Target, a ribosomal subunit interface protein from an unclassified Vibrio: MKITSKNIEITPSMVELIEEKVAHINHYFPYVESSTCHIVYHASYGEFDVDLNVHVEQQSFFVKHSSISFHSAVIESFHALEHKLEKNKTKHSIKHQNHHVHTDTDTDTDTDTDTDTDTDTE

Starting binder, a nanobody (VHH) numbered sequentially along its chain: QVQLQESGGGLEQPGGSLRLSCATSGVIDNLLAMGWYRQAPGKQRELVATFTSVGTADYADFVEGRFTISRDNAKNTVYLQMNGLRPEDTAVYYCHAPALDGFTLPQIHYWGQGTQVTVSS

Predicted structure:
Amino acid sequence: MKITSKNIEITPSMVELIEEKVAHINHYFPYVESSTCHIVYHASYGEFDVDLNVHVEQQSFFVKHSSISFHSAVIESFHALEHKLEKNKTKHSIKHQNHHVHTDTDTDTDTDTDTDTDTDTE
Amino acid sequence: QVQLQESGGGLEQPGGSLRLSCATSGVIDNLLAMGWYRQAPGKQRELVATFTSVGTADYADFVEGRFTISRDNAKNTVYLQMNGLRPEDTAVYYCHAPALDGFTLPQIHYWGQGTQVTVSS
Repeated sequence: MKITSKNIEITPSMVELIEEKVAHINHYFPYVESSTCHIVYHASYGEFDVDLNVHVEQQSFFVKHSSISFHSAVIESFHALEHKLEKNKTKHSIKHQNHHVHTDTDTDTDTDTDTDTDTDTE
Repeated sequence: QVQLQESGGGLEQPGGSLRLSCATSGVIDNLLAMGWYRQAPGKQRELVATFTSVGTADYADFVEGRFTISRDNAKNTVYLQMNGLRPEDTAVYYCHAPALDGFTLPQIHYWGQGTQVTVSS
């Protein structure tokens, strides 16, 4: 997974957490072709944005979660990504059986209503 | 443990200037930013300015170009140059340094004890 950032230096601990989650994704969704993680730190309000983008054949899946906890932002983004990939896994199973080629992509950046919860204290 | 020490507060006239400084007593691992908050009597603590570990400065809207944050990259020391002071700038000013806690990656927030800034009305 390619990891980029804004307003924050990527640490080995950040990479380790993200690569653990990527390993889980690659194990259960081996057809993921490419993936990117973009991290933004907002010092003015103390939040992390974690944006994930994955490409599967002709489709892209995008998720974004924000939290005052870096760990929570990562965990919740990967949970949302897994949810989208699970939905696509069902479509792939149906598509494979029917030999249907479909190029629709879900480019809506809104995720489901399961948003991050702030667990960090000041 | 790391401590933040503010200095440079005092009494000033409207239109005057003060320079605040914040020194750390040690090295903060995984520092995210350093900056300044203020709290006036009866009000909530509010952001004044921040300077990220990668060199980006941000200011609250009420600063209106009057304050400048800067950092000594060699010593993790942050300064707030305050010009054009107004009576509404009267508050206790706190140094703030958020950092990541290594393996669990929650934020740790370091705060100074505060320095009083008083601008006469």

The site combines target strand residues Y41 and F48, helix residues S13 and F70, and nearby loops. At the start, the binder's CDR1 rests on I8, Y41 and F48, its CDR2 meets N7 to E9 and A43, and its CDR3 reaches from F48 toward F70. All structures and outcomes here are computed predictions, not measurements. Substitutions are always in the binder, and each variant is compared with the reference, the best design so far.

T52->I/T56->E alters CDR2, where T52 grazes the target's N7 and A43 and T56 hydrogen-bonds to N7. Predicted affinity stands far below that of the reference. No reliable pose emerges, perhaps because both short hydroxyl side chains are gone from beside the polar N7.

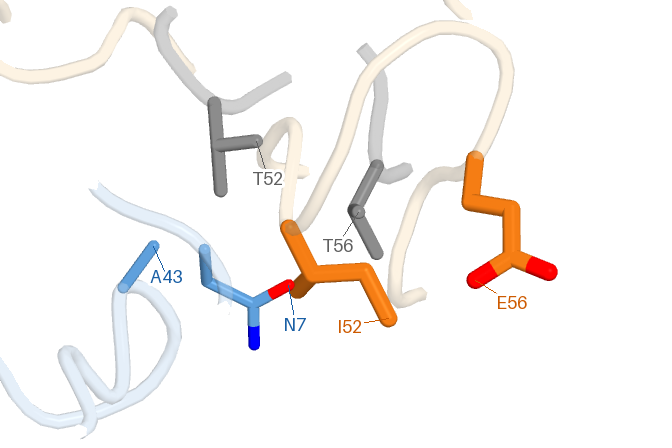
T52->I/T56->E overlaid near target N7 and A43, with old side chains gray, new ones orange and target residues blue. Here and below, any dashes link polar atoms that lie close in one sampled model; the discussion ignores those that don't recur across predictions.

L105->D/Q107->F changes CDR3. L105 lies against the target's S13 and F70, while Q107 contacts F48 and hydrogen-bonds to the backbone of G46 and I68. The predicted effect is much weaker binding. The binder's placement becomes uncertain. Phenylalanine cannot make the amide's hydrogen bonds, and aspartate is probably a poor neighbor for F70.

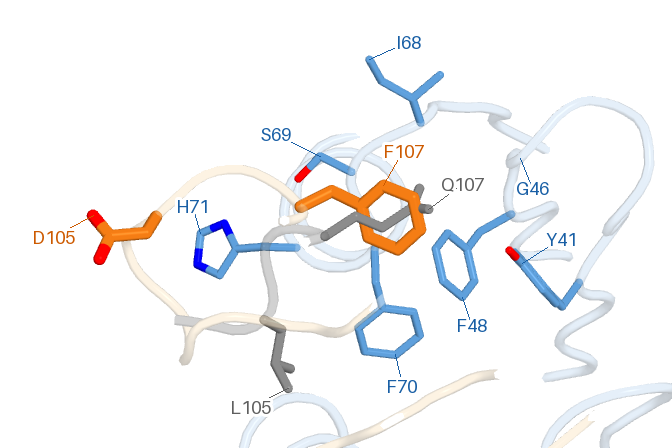
L105->D/Q107->F with target Y41, G46, F48 and I68 to H71.

L32->Y/L100->I replaces the CDR1 leucine on the target's I8, Y41 and F48 and the CDR3 leucine on F48. The pair sharply lowers predicted affinity. The complex is not confidently modelled. Both new residues can pack against nonpolar surfaces, so shape may be the problem.

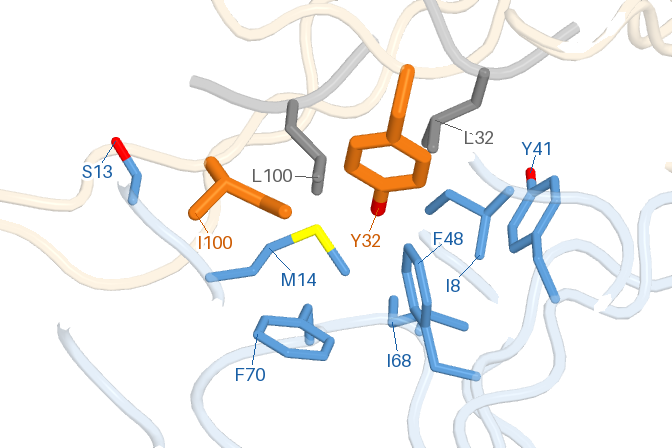
L32->Y/L100->I with target residues including I8, Y41 and F48.

L32->I/P98->N/G102->R changes the same CDR1 leucine and CDR3 residues that brush the target's Y41 and S13, respectively. Expected affinity falls well short of the reference. No dependable pose remains. Branching nearer the backbone at 32 or a bulky cation at 102 could be responsible.

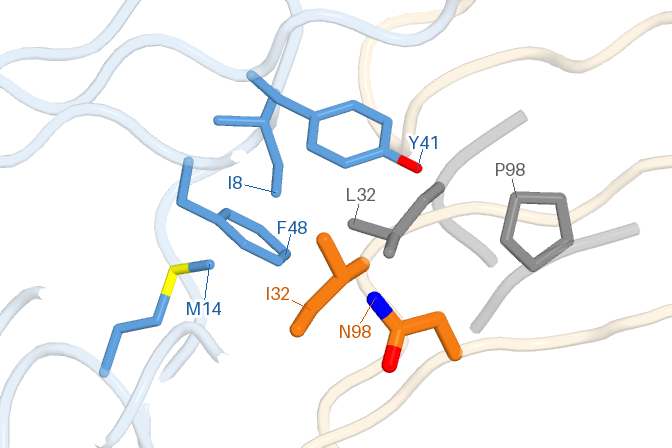
L32->I and P98->N with target I8, M14, Y41 and F48.

P98->A alone removes the proline that skims the target's Y41. Binding is predicted to be about as strong as before, and the reference is kept. A98 also just reaches Y41, while the binder's F103 gains packing on M14 and F70 and a backbone hydrogen bond to S69. The proline ring seems dispensable, and the extra contacts bring no evident benefit.

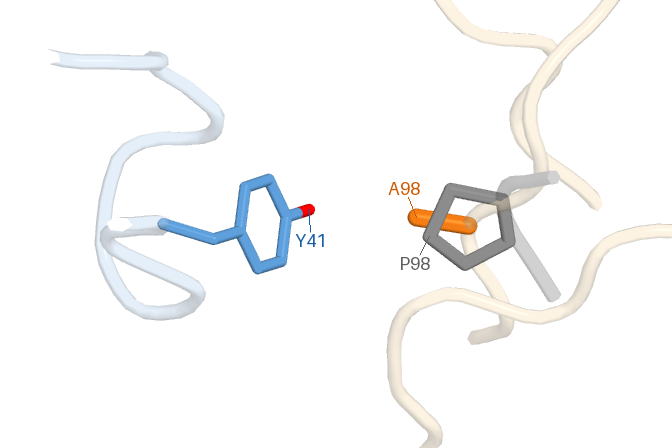
P98->A beside target Y41.

T52->G/F103->Y/L105->H alters T52, at the edge of the target's N7 and A43, F103, which grazes S13, and L105, on S13 and F70. Together they greatly reduce modelled affinity. The pose is unresolved. Histidine may replace leucine poorly against F70, or glycine may loosen CDR2.

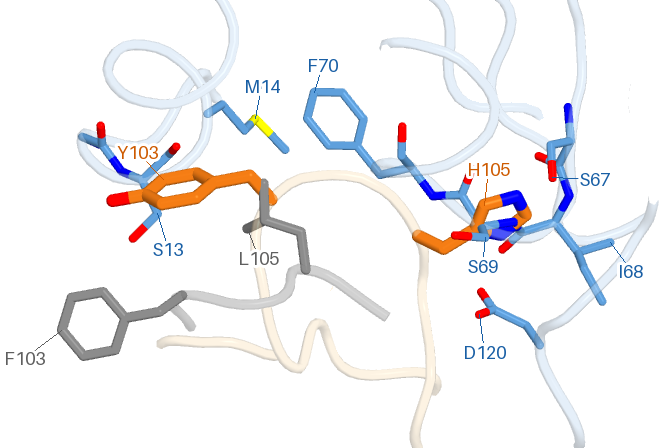
F103->Y and L105->H overlaid near target S13, M14, S69 and F70.

G102->E/F103->Y changes adjacent CDR3 residues that make only glancing contact with the target's S13. Predicted affinity stands above that of the reference, and this variant takes its place. Neither new residue touches the target steadily, so their contacts do not explain the gain. The loop may settle differently: the binder's Q107 now also hydrogen-bonds to Y41, T104 meets H71 and L100 lies on M14, while L105 only brushes S69.

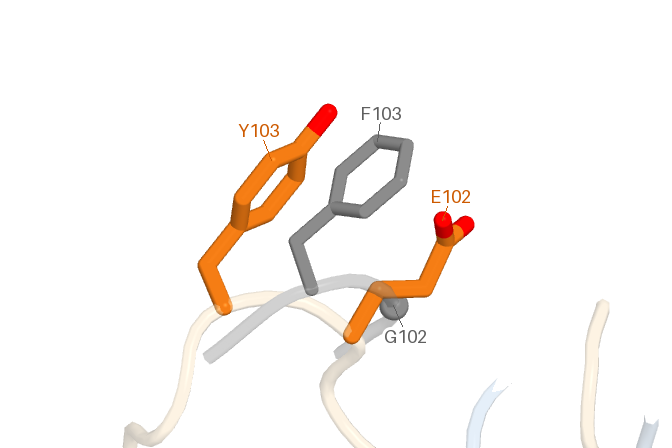
G102->E/F103->Y with the designs overlaid and no target residue near enough to draw.

V54->I/Q107->K enlarges the valine on the target's N7, I8 and E9 and replaces the glutamine bonded to Y41, G46 and I68. Binding is expected to weaken greatly. No trustworthy pose is found. Lysine can donate hydrogen bonds but cannot accept them as an amide does, and it brings a charge close to F48.

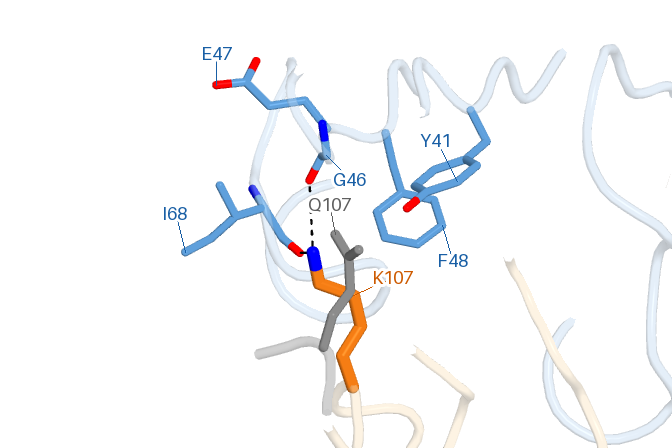
Q107->K with target Y41, G46, E47, F48 and I68.

D58->E/T104->P/I108->L involves D58, just reaching the target's S44, T104, against H71, and I108, which has no stable contact. This set cuts predicted affinity severely. The docking becomes unreliable. The other substitutions are conservative, so a proline constraining CDR3 is a plausible cause.

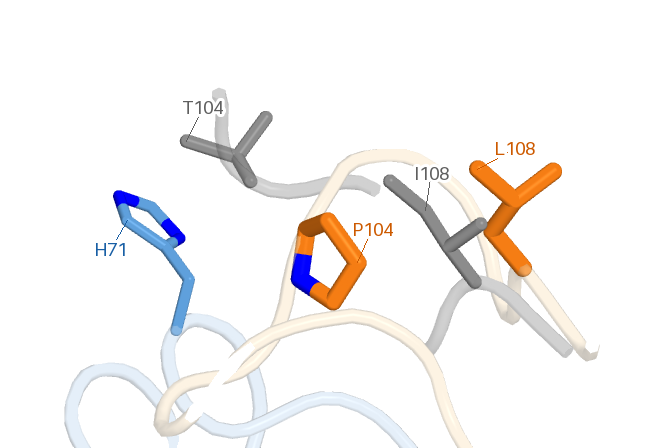
T104->P and I108->L overlaid near target H71.

D58->F/T104->V/L105->S revisits the residues by the target's S44 and H71, along with L105, now at the edge of S69. Computed affinity lies far beneath that of the reference. The model cannot place the binder with confidence. Losing the acid at 58, the hydroxyl at 104 or the bulk at 105 could each matter.

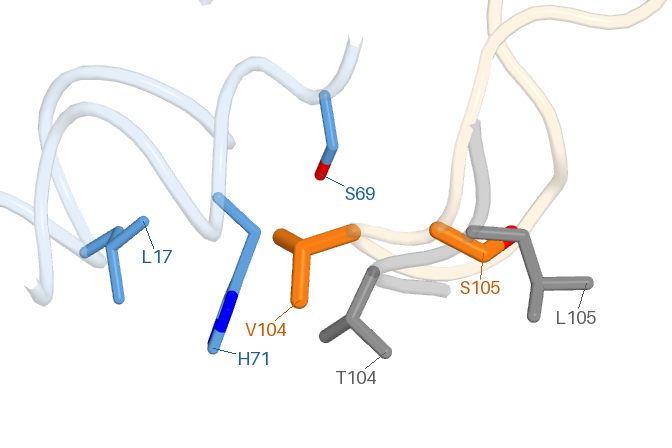
T104->V and L105->S overlaid near target L17, S69 and H71.

L32->T/L100->N/T104->S replaces the side chains resting on the target's I8, Y41 and F48, on M14, and on H71, respectively. The computed result is far weaker binding. No clear pose survives. Turning both leucines polar probably leaves hydrophobic target surface poorly covered.

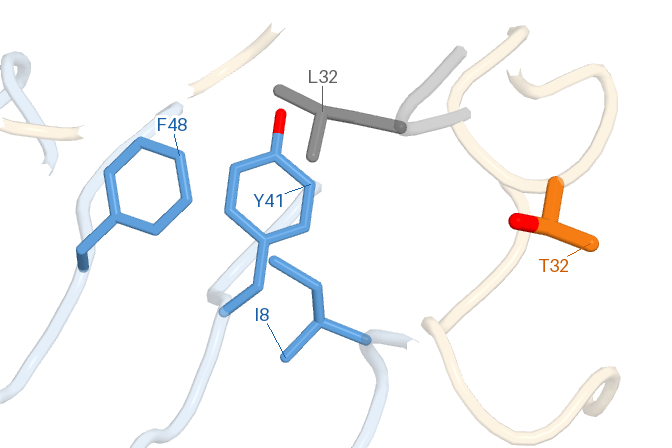
L32->T overlaid near target I8, Y41 and F48.

L32->Q/T52->K changes the leucine on the target's I8, Y41 and F48 and the threonine now packed against N7. These substitutions lower expected affinity by a wide margin. The binding geometry is uncertain. An amide may suit the nonpolar patch badly, and lysine may be too long beside N7.

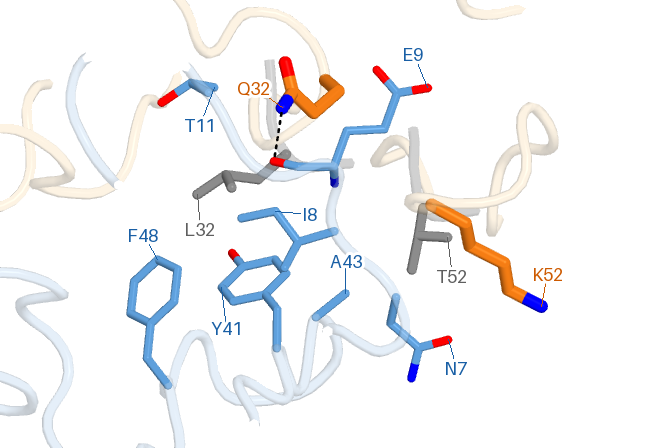
L32->Q/T52->K with target residues including N7, I8, Y41 and F48.

A33->L/T56->S/Q107->I alters A33, which skims the target's Y41 and A43, T56, bonded to N7, and Q107, bonded to Y41, G46 and I68. Predicted affinity ends up far under that of the reference. The pose cannot be trusted. Serine retains a hydroxyl, so crowding at 33 or the missing amide at 107 seems the likelier cause.

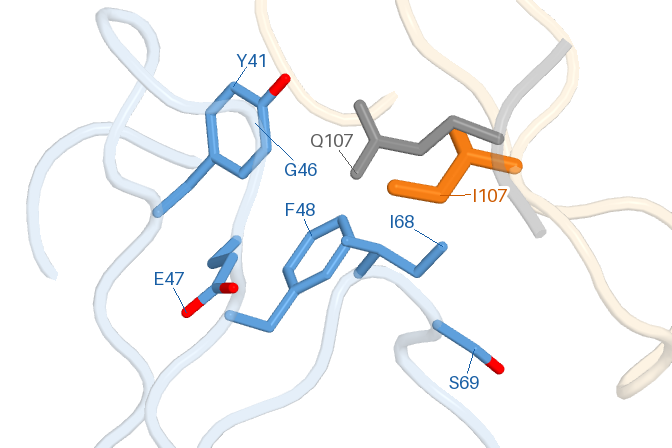
Q107->I with target residues including Y41, G46, F48 and I68.

A33->W/V54->A enlarges the alanine near the target's Y41 and A43 and trims the valine on N7 to E9. Modelled binding becomes much weaker. No convincing complex forms. Tryptophan may not fit, while alanine would cover less of the target loop.

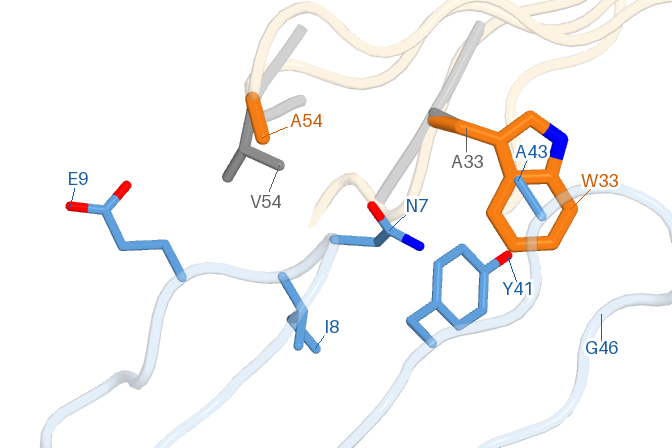
A33->W/V54->A overlaid near target N7 to E9, Y41, A43 and G46.

L32->A/T50->V/P106->G changes the leucine on the target's I8, Y41 and F48, the threonine on A43 and the proline grazing S69. The combination raises predicted affinity and becomes the reference. A32 retains only Y41, V50 stays on A43 and G106 still grazes S69. The binder's E102 gains hydrogen bonds to T11 and S13, and L100 reaches T11, while V54 leaves E9 and T56 loses its packing on N7. Valine may suit the nonpolar A43, and glycine may let CDR3 adjust, but neither is tested alone.

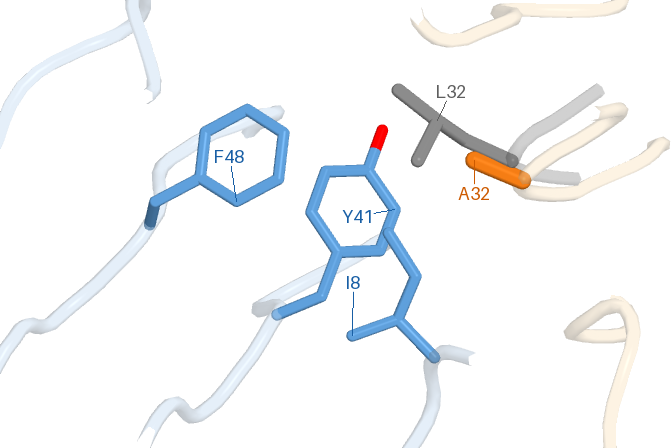
L32->A with target I8, Y41 and F48.

A32->L restores leucine where alanine touches only the target's Y41. Expected affinity stands above that of the reference, so this substitution is carried forward. L32 again spans I8, Y41 and F48, though L100 loses T11. Leucine probably fills this hydrophobic patch better, which suggests that the previous gain came from V50, G106 or both, despite the alanine.

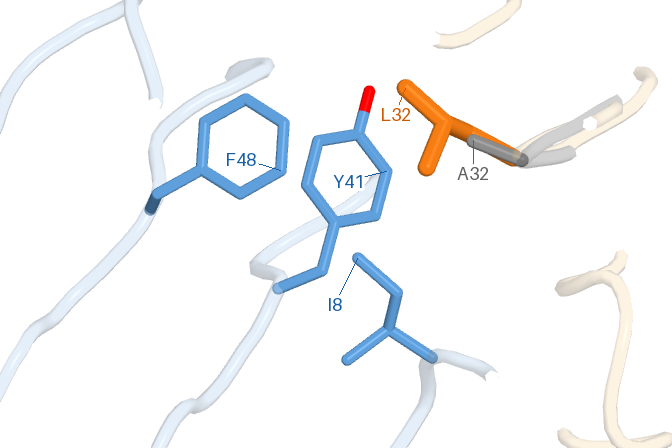
A32->L with target I8, Y41 and F48.

T52->I/L100->P/G106->N replaces T52, against the target's N7, L100, on M14 and F48, and G106, just touching S69. The predicted effect is a large loss of binding strength. The pose is poorly defined. Proline would shorten a hydrophobic contact and could distort CDR3, though isoleucine at 52 also appeared in an earlier variant without a reliable pose.

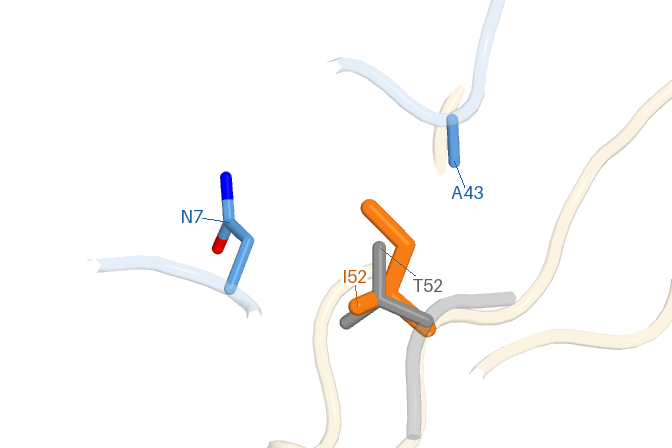
T52->I overlaid near target N7 and A43.

N30->A/L32->D/L105->R alters N30, which brushes the target's T11, L32, on I8, Y41 and F48, and L105. That leucine now nestles against S13, L17, F70 and H71, with backbone hydrogen bonds to F70 and H71. The set lowers predicted affinity drastically. No credible pose is obtained, plausibly because charges land on both largely hydrophobic patches.

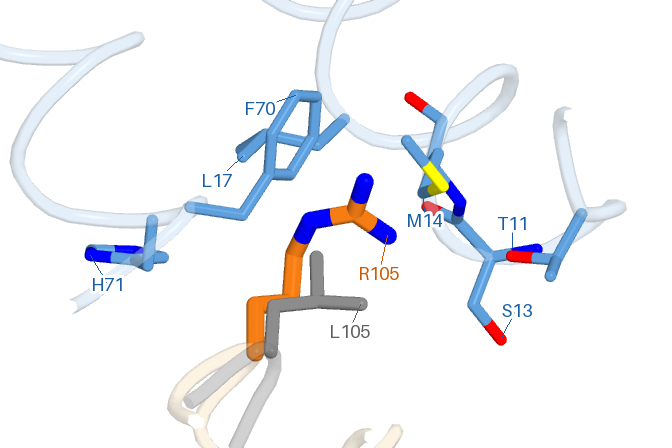
L105->R overlaid near target T11, S13, M14, L17, F70 and H71.

The best design is the one produced by A32->L. It differs from the start by T50->V/G102->E/F103->Y/P106->G, has a confidently modelled interface and is predicted to bind far more strongly.

Its sequence: QVQLQESGGGLEQPGGSLRLSCATSGVIDNLLAMGWYRQAPGKQRELVAVFTSVGTADYADFVEGRFTISRDNAKNTVYLQMNGLRPEDTAVYYCHAPALDEYTLGQIHYWGQGTQVTVSS

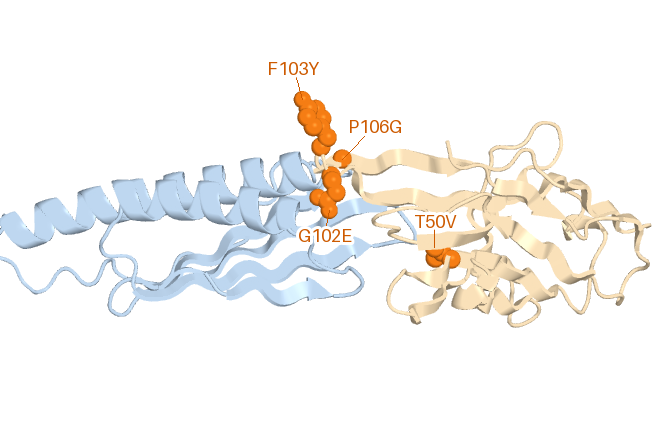
The final complex, with the target pale blue, the binder pale orange and side chains that differ from the start as orange spheres.

The predictions favor a binder that covers this target's hydrophobic patches with aliphatic side chains: L32 on I8, Y41 and F48, L100 on M14 and F48, and L105 against L17, F70 and H71. The evidence is most direct at 32, where leucine alone improves on alanine. Around these, the favored design has V50 on A43, V54 on N7 and I8, and framework L47 on S44. Its polar contacts come from Q107, an amide bonded to Y41 and the G46 and I68 backbone, from threonines 52 and 56 at N7, and from E102, an acid bonded to T11 and S13. Y103 and a flexible G106 accompany the gains, without individual proof.

The predictions disfavor variants with polar or charged replacements for the CDR leucines, loss of the amide at 107, bulk at 33 or 52, or proline at 100 or 104. Each of these was tried only alongside other substitutions, so the warnings apply most firmly to the combinations.